Reading a minibinder's interface with a DUF1176 protein

The surface this binder covers is made mostly of β-strands and neighbouring loops, with aromatic and aliphatic side chains interspersed among charged ones. It belongs to a DUF1176 domain-containing protein from Salinisphaera, and the sequence here may be one domain of that protein. Every structure and binding effect described is computed rather than measured.

Target sequence: MRTDRLAVLTSGLLAAALALSQAAWARADTVEARPAPATELACDGTADPALAADARSYALPDAGGMLWLVPCIRGSYQTAYNAVVVPEDGAPRRLLFALWRDQSWTGTADLFDPAFDPQTGILSDQYKDRGLGDCGGPRRWQWEGSDFRLREYRARSECNGSDAAFPVIFEAPADA

Starting binder, 64 residues: FEDFKREIRSLAQNIRGFTDEQKDETISNYLKEQGIEFTEDEKEQLQQVLKEEGVKLYKHVFDN

A model of the two together, with the target as the first chain:
């Protein structure tokens, strides 16, 4: 029933099955190896390998290069990602973002189930402190050609069951 | 250390809309949370990065 033609295609498919294994290895280099510095920079170099396949990449506006969103830790409600920019020229960099915690500002590499729109350059996430989603809050950033700028930060620290809108913690000034 | 400088520059750009006090708070808290002992040369380089990004640190930043 099967012919030596299929054996030839199977030799191509054996190369393709090995190339699926090797293409997984070689195609892993399109997911990881070509952006290996991005993967190495993300998650303090300790990302769960099972999560690496879920990394996403996007072209940045204004010839900014590539944005990589690299999953680090799968939590109960959300996955934490780090963001790495691979510019057209220059060294890749992990991005840091503003964090409002315990009524003070700090920085973090963590994004929670983030979304990026490559047409607008808007990056966003929403932290959920618990599954109900009544505490935590959304964050939005704008790509400005060389980096992201925080546009809006809303948050509520009390997990009180409220479905009211999150209070504004920061809103970017109107652009000139 | 070069990677870390790029991260600090990223954070400084992220918070460009903050007041000077908020920028100081953000950068200072982040640096303290890293728990890194910087050499004097590294401190100078970080201070230069922050100056270039318009961040003024009123507090001691490299205290530990």
């Amino acid at each position: 029933m099967r012919t030596d033609r299929l054996a030839v295609l199977t030799s191509g498919l054996l190369a393709a099955a090995l190339a699926l294994s090797q293409a997984a290895w070689a195609r892993a280099d399109t997911v990881e190896a070509r952006p290996a510095p991005a993967t190495e920079l993300a998650c303090d170099g300790t990302a769960d390998p099972a999560l690496a396949a879920d990394a996403r990449s996007y072209a940045l506006p204004d010839a900014g290069g590539m944005l990589w969103l690299v999953p680090c830790i799968r939590g109960s409600y959300q996955t934490a990602y780090n963001a790495v920019v691979v510019p057209e020229d220059g060294a890749p960099r992990r991005l840091l973002f503003a964090l409002w915690r315990d009524q003070s500002w700090t920085g973090t590499a963590d994004l929670f189930d983030p979304a990026f729109d490559p047409q607008t350059g808007i990056l966003s996430d929403q932290y959920k402190d618990r599954g109900l989603g009544d505490c935590g809050g959304p964050r939005r950033w704008q790509w400005e050609g060389s980096d992201f700028r925080l546009r809006e930060y809303r948050a509520r620290s009390e997990c009180n069951g409220s479905d009211a809108a999150f209070p504004v913690i920061f809103e970017a000034p109107a652009d000139a | 250390f070069e990677d870390f400088k790029r991260e600090i520059r990223s954070l400084a750009q992220n918070i460009r809309g903050f007041t000077d006090e908020q920028k100081d708070e953000t950068i200072s808290n982040y640096l303290k949370e890293q728990g890194i002992e910087f050499t004097e040369d590294e401190k100078e380089q970080l201070q230069q990065v922050l100056k270039e990004e318009g961040v003024k640190l009123y507090k001691h930043v490299f205290d530990n």

The binder's first helix lies along the target's Arg93 to Ala98, the following loop reaches the target's Arg149 and Phe170, and the second helix covers the target's Ser104 to Gly107. All mutations are in the binder. Each trial is compared with the reference, the best design so far, which is initially the starting sequence.

What does Asn14→Trp do to affinity for the target? It is predicted to reduce it greatly. Asn14, in the first helix, hydrogen-bonds to the target's Trp141 and Ala98 backbone. Tryptophan gives up those bonds for wider packing and a bond to the target's Asp147, while the binder's Ser10 loses its hold on the target's Leu95 and Leu96. The site appears to suit a compact polar side chain.

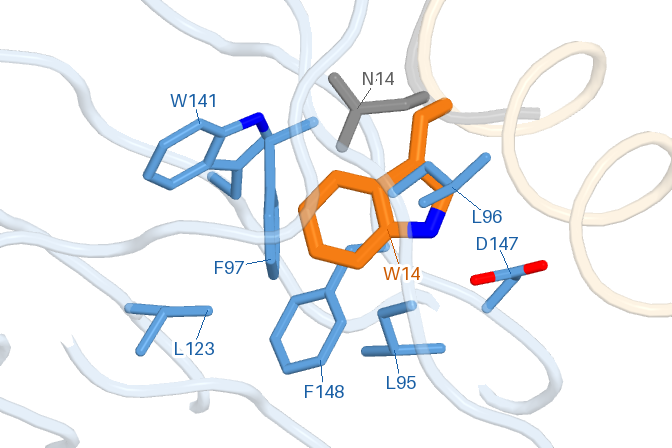
Asn14→Trp, with the old side chain gray, the new one orange and target residues, including Phe97, Trp141 and Asp147, blue. These views use one predicted model apiece and draw its polar contacts as dashes; the text goes by what most predictions agree on, which may be fewer bonds.

Is the Asn29→Asp variant an improvement in binding? No, predicted binding is about the same, so Asn29 stays. This second-helix residue donates a hydrogen bond to the backbone of the target's Trp105. Aspartate cannot, but it still rests against the target's Thr106, and the binder's Glu25 picks up a bond to Trp105. The original bond seems dispensable.

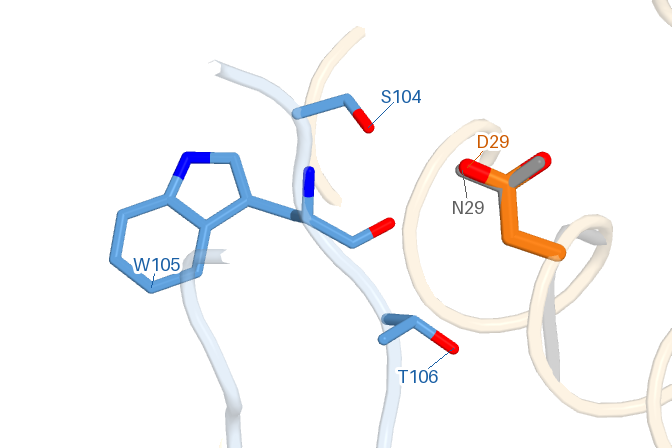
Asn29→Asp beside the target's Ser104, Trp105 and Thr106.

How do Gln13→His, Asn14→Leu and Phe18→Val together change affinity? They probably lower it, by the prediction. His13 only grazes the target's Asp147, and Leu14, though close to asparagine in size, has no polar group for Ala98 or Trp141. In the loop, Phe18 touches the target's Ala98, Trp105, Leu150 and Phe170, whereas valine reaches only Phe170. Any of these losses could contribute.

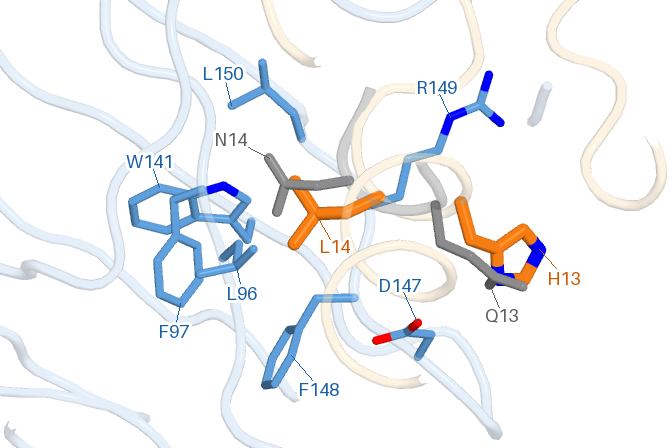
Asn14→Leu and Gln13→His near the target's Phe97, Trp141 and Asp147.

Good or bad for binding: Leu11→Met, Thr26→Ile and Glu33→Tyr? Bad, as modelled. In the second helix, Ile26 extends its packing to the target's Ala98 and Trp105, but Tyr33 finds no stable partner, forfeiting glutamate's salt bridge to the target's Arg101 and hydrogen bond to Thr106. In the first helix, Met11 keeps the target's Leu96 but loses Phe97 and Gly107. The added packing apparently cannot repay these losses.

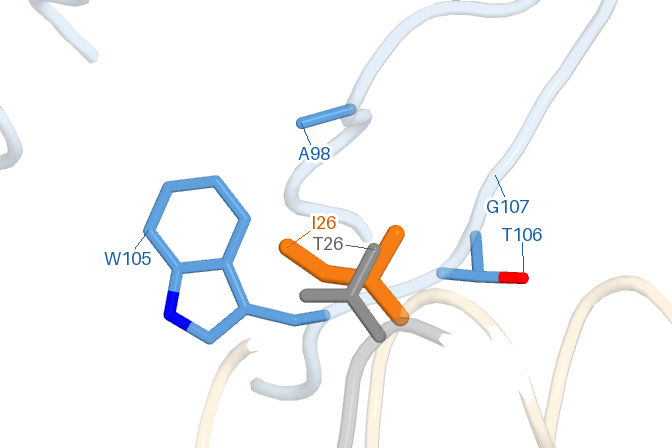
Thr26→Ile among the target's Ala98, Trp105, Thr106 and Gly107.

What happens to affinity with Gly17→Asp? The prediction leaves it about where it was, and the reference stands. This loop glycine merely brushes the target's Phe170 and Pro173. Aspartate rests on Pro173 and forms a salt bridge with the target's Arg149. The cost of stripping water from the charges, or of losing glycine's flexibility, may cancel the gain.

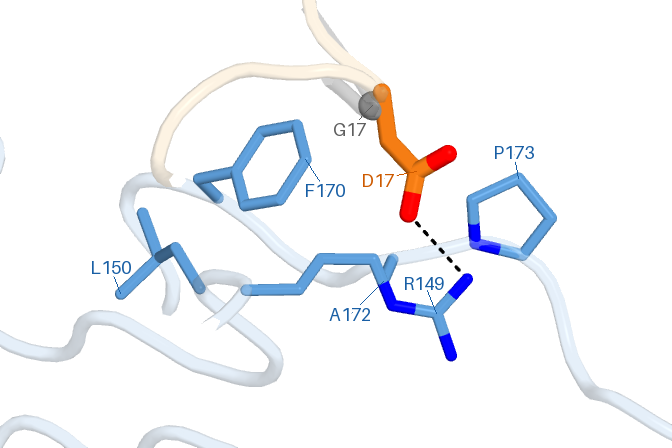
Gly17→Asp near the target's Arg149, Phe170 and Pro173.

Does the variant with Glu7→Gln, Ser10→Leu and Gln13→Glu bind better? No, it is a predicted regression. All three sit in the first helix. Gln7 reduces a salt bridge with the target's Arg94 to a neutral hydrogen bond. Leu10 leans on the target's Arg93 and cannot replace serine's bond to the Leu96 backbone. Glu13 brings negative charge close to the target's Asp147, which is likely unfavorable even though the binder's Arg16 now pairs with that aspartate.

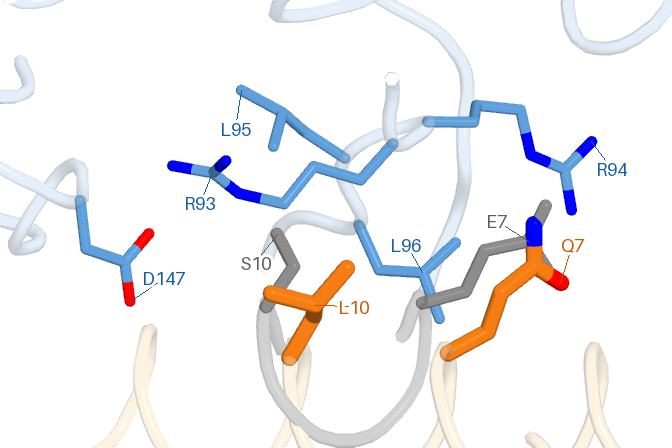
Ser10→Leu and Glu7→Gln along the target's Arg93, Arg94, Leu95 and Leu96.

How do Ser10→Met, Asn14→Tyr and Gly17→Trp affect affinity? They are expected to lower it sharply. Tyr14 retains hydrogen bonds to the target's Ala98 and Trp141 but loses the backbone pairing with Leu150. Met10 trades the target's Leu95 and Leu96 for Asp147, and the binder's Arg6 and Glu7 shed contacts too. Trp17 spreads over the target's Phe170 and Pro173, yet the combined bulk seems to unseat the first helix.

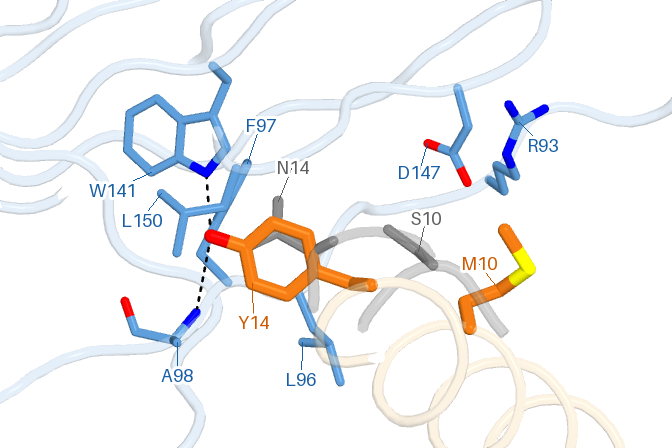
Asn14→Tyr and Ser10→Met with the target's Leu96, Ala98, Trp141, Asp147 and Leu150.

Are Glu7→Leu, Leu11→Met and Phe18→Trp good or bad for binding? Very bad, according to the computation. Leu7 lies against the target's Arg94 without a charge to pair with it. Met11 and Trp18 keep the partners of the residues they replace, although the binder's Gln22 leaves the target's Trp105. The missing salt bridge may matter, but the contacts do not explain so large a drop.

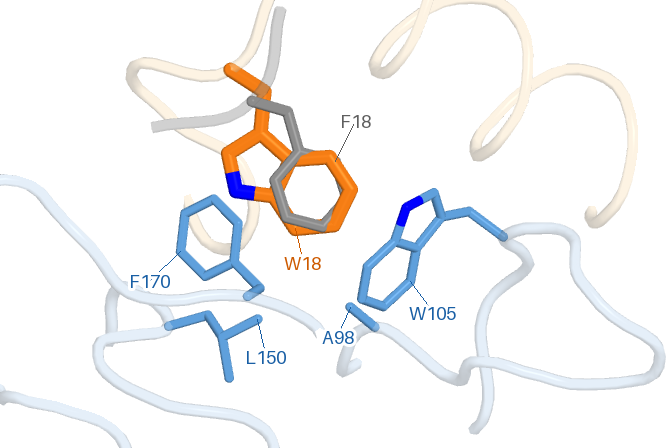
Phe18→Trp among the target's Ala98, Trp105, Leu150 and Phe170.

What do Glu7→Lys, Asn14→Met and Phe18→Leu do to affinity? They reduce it in the model. Lys7 faces the target's Arg94 with a like charge. Met14 packs broadly but lacks asparagine's side-chain hydrogen bonds, and Leu18 keeps the target's Trp105 and Phe170 while losing Ala98 and Leu150. The blame cannot be divided among them.

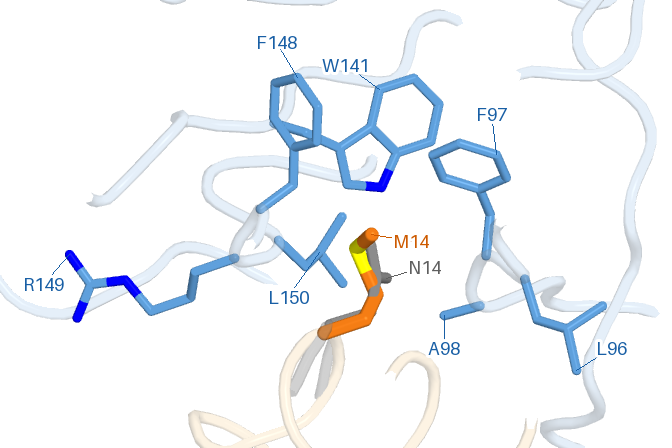
Asn14→Met beside the target's Phe97, Trp141, Phe148 and Leu150.

Do Ser10→Tyr, Phe18→Tyr and Thr26→Lys make a better binder? No, they bring a large predicted regression. The variant has no reliably modelled position on the target, so its contacts cannot be read. Ser10 and Thr26 are small residues lying against the target's Leu95 and Thr106 respectively, which makes crowding a plausible but untested cause.

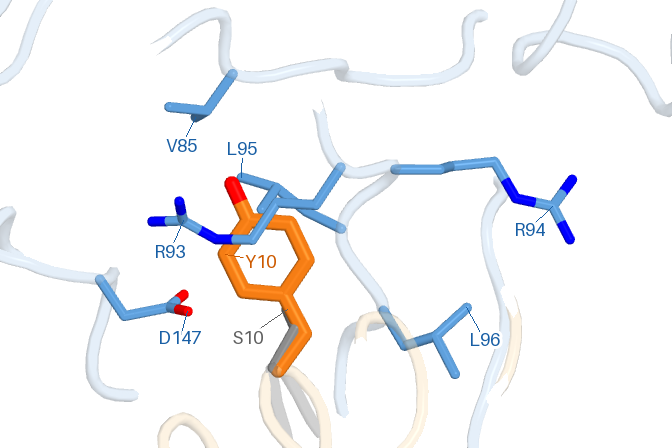
Ser10→Tyr, laid onto the reference's pose, near the target's Arg93, Leu95, Leu96 and Asp147.

How do Arg16→Lys, Phe18→Ile and Asn64→Asp change affinity? They probably raise it, by the prediction, and this variant becomes the reference. In the loop, Lys16 rests on the target's Arg149 as arginine did. Ile18 holds the target's Trp105 and Phe170 but loses Leu150 and Ala98, the latter now met by the binder's Ile15. Asp64, at the C-terminus, makes no lasting target contact. The contacts offer no clear reason for the gain.

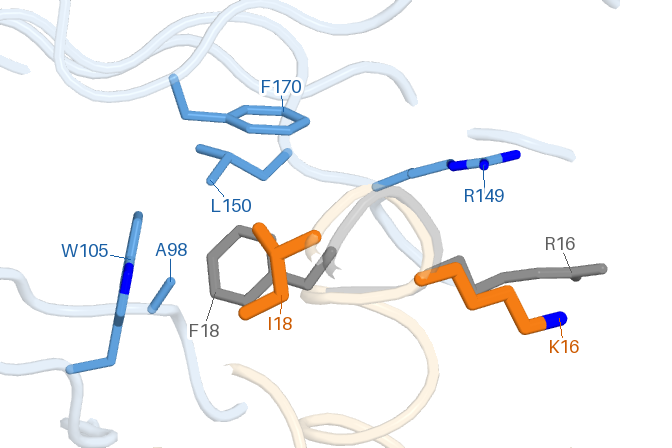
Phe18→Ile and Arg16→Lys near the target's Trp105, Arg149 and Phe170.

Good or bad for binding: Ile18→Phe? Good, as computed, and the new reference carries Phe18 with Lys16 and Asp64. The ring regains the target's Ala98 and Leu150 alongside Trp105 and Phe170, and appears to fill this hydrophobic patch better than isoleucine. The previous gain therefore probably comes from Lys16, Asp64 or both.

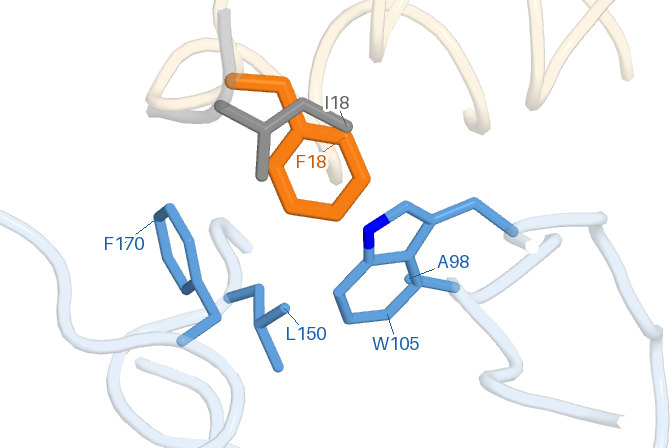
Ile18→Phe with the target's Ala98, Trp105, Leu150 and Phe170.

What becomes of affinity with Glu7→Ala, Lys16→Leu and Tyr30→Ala? It is predicted to fall. Ala7 loses the target's Arg94 altogether, and Leu16 hardly reaches Arg149. In the second helix, Ala30 preserves the backbone hydrogen bond to the target's Thr106 but loses the ring that covers Leu96. Both charge pairing and hydrophobic cover diminish, and either may be responsible.

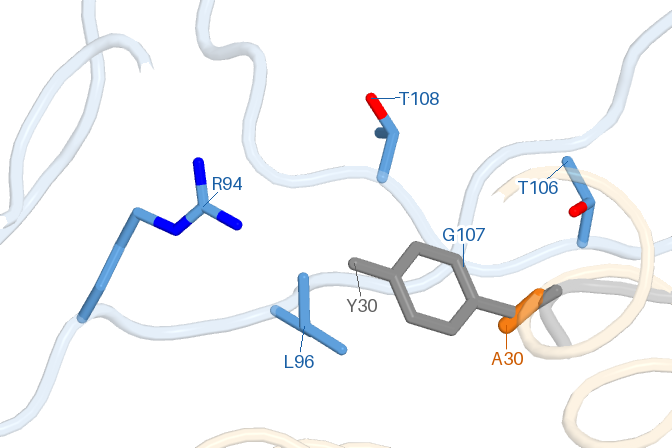
Tyr30→Ala near the target's Leu96, Thr106 and Gly107.

Is the variant with Lys16→Gln, Thr26→Trp and Asn29→Asp an improvement? No, modelled binding is far worse. Gln16 still touches the target's Arg149. Trp26 gains the target's Ala98 but leaves Thr106, as does Asp29, which also loses its bond to the target's Trp105. The binder's Leu11, Phe18 and Gln22 lose contacts as well. Since Asn29→Asp alone has little effect, crowding by tryptophan is the leading suspect, though it is not isolated.

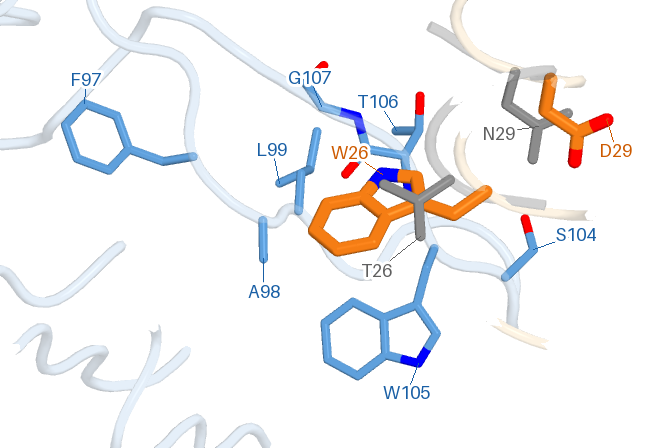
Thr26→Trp and Asn29→Asp beside the target's Ala98, Trp105 and Thr106.

How do Leu11→Ile, Asn14→Gly and Phe18→Tyr alter affinity? They are predicted to lower it greatly. Gly14 keeps only the backbone pairing with the target's Leu150, and glycine also tends to destabilize helices. Ile11 loses the target's Gly107, and Tyr18 loses Ala98. Removing the side chain at position 14 seems no remedy for the problems of enlarging it.

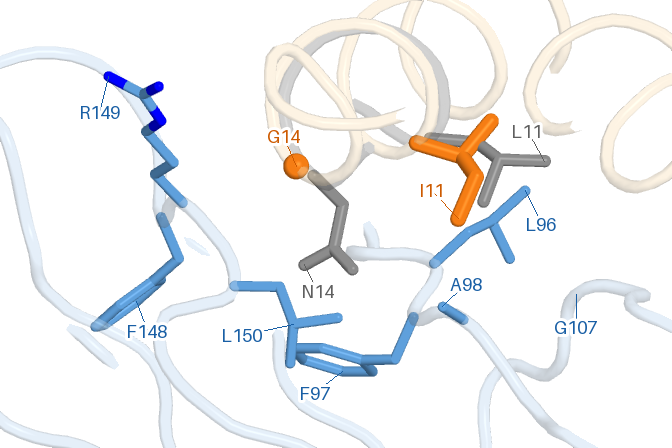
Asn14→Gly and Leu11→Ile near the target's Leu96, Phe97, Gly107 and Leu150.

Are Phe1→Met, Gly17→Ser and Glu21→Lys good or bad for binding? Good, in the prediction, and all three enter the reference. Ser17 hydrogen-bonds to the target's Arg149 and packs against Phe170, both of which glycine only skims. Neither position 1, at the N-terminus, nor position 21, in the second helix, has a steady target contact before or after. Serine offers the visible explanation, but aspartate also engages Arg149 without benefit, and the other mutations could act indirectly.

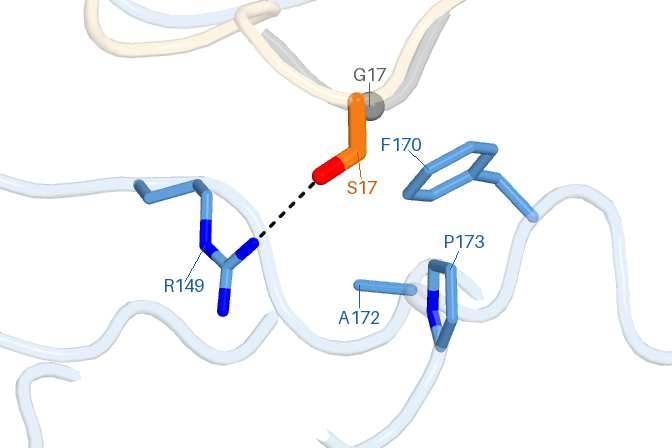
Gly17→Ser with the target's Arg149, Phe170 and Pro173.

What do Met1→Phe, Lys16→Arg and Ser17→Gly do to affinity? They are computed to reduce it, so the reference is kept. Gly17 loses the hydrogen bond to the target's Arg149 and the packing on Phe170, Arg16 makes only glancing contact with Arg149, and Phe1 stays off the interface. This supports a role for the loop without separating positions 16 and 17.

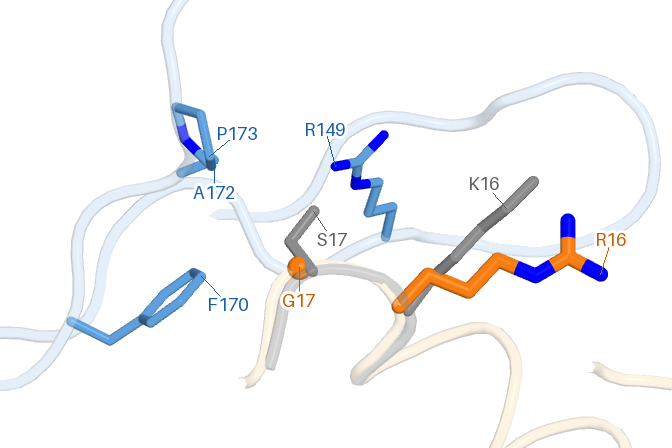
Ser17→Gly and Lys16→Arg near the target's Arg149 and Phe170.

The best design carries Phe1→Met, Arg16→Lys, Gly17→Ser, Glu21→Lys and Asn64→Asp. It is predicted to bind far better than the start, with a confidently modelled interface.

Final binder: MEDFKREIRSLAQNIKSFTDKQKDETISNYLKEQGIEFTEDEKEQLQQVLKEEGVKLYKHVFDD

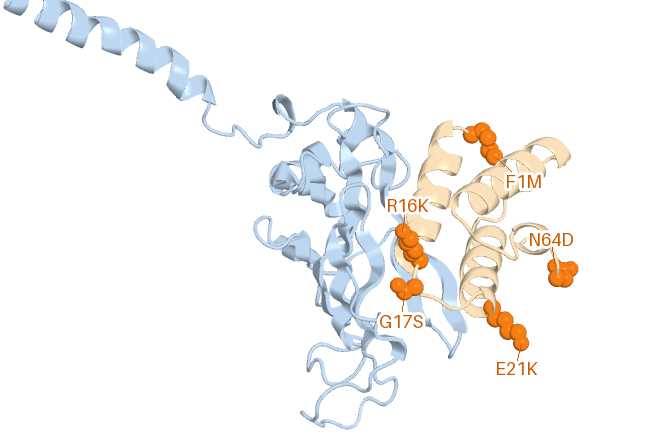
The final complex, with the target pale blue, the binder pale orange and side chains that differ from the start as orange spheres.

Against this target, the predictions favor a first helix with an acidic residue at position 7 for the target's Arg94, a small hydrogen-bonding serine at 10 for the Leu96 backbone, leucine at 11 over Leu96, and asparagine at 14 for Ala98 and Trp141. In the loop, they favor phenylalanine at 18 against the target's Trp105, Leu150 and Phe170, with Lys16 and Ser17 beside Arg149. In the second helix, they favor keeping a compact Thr26 on the target's Thr106, the Tyr30 ring over Leu96, and Glu33 paired with Arg101.

The predictions argue against bulky side chains at binder positions 10, 14 and 26, and against like charges facing the target's Arg94 or Asp147. Much of this rests on grouped mutations, and the preferences for Asn14 over tryptophan and Phe18 over isoleucine are the most directly supported.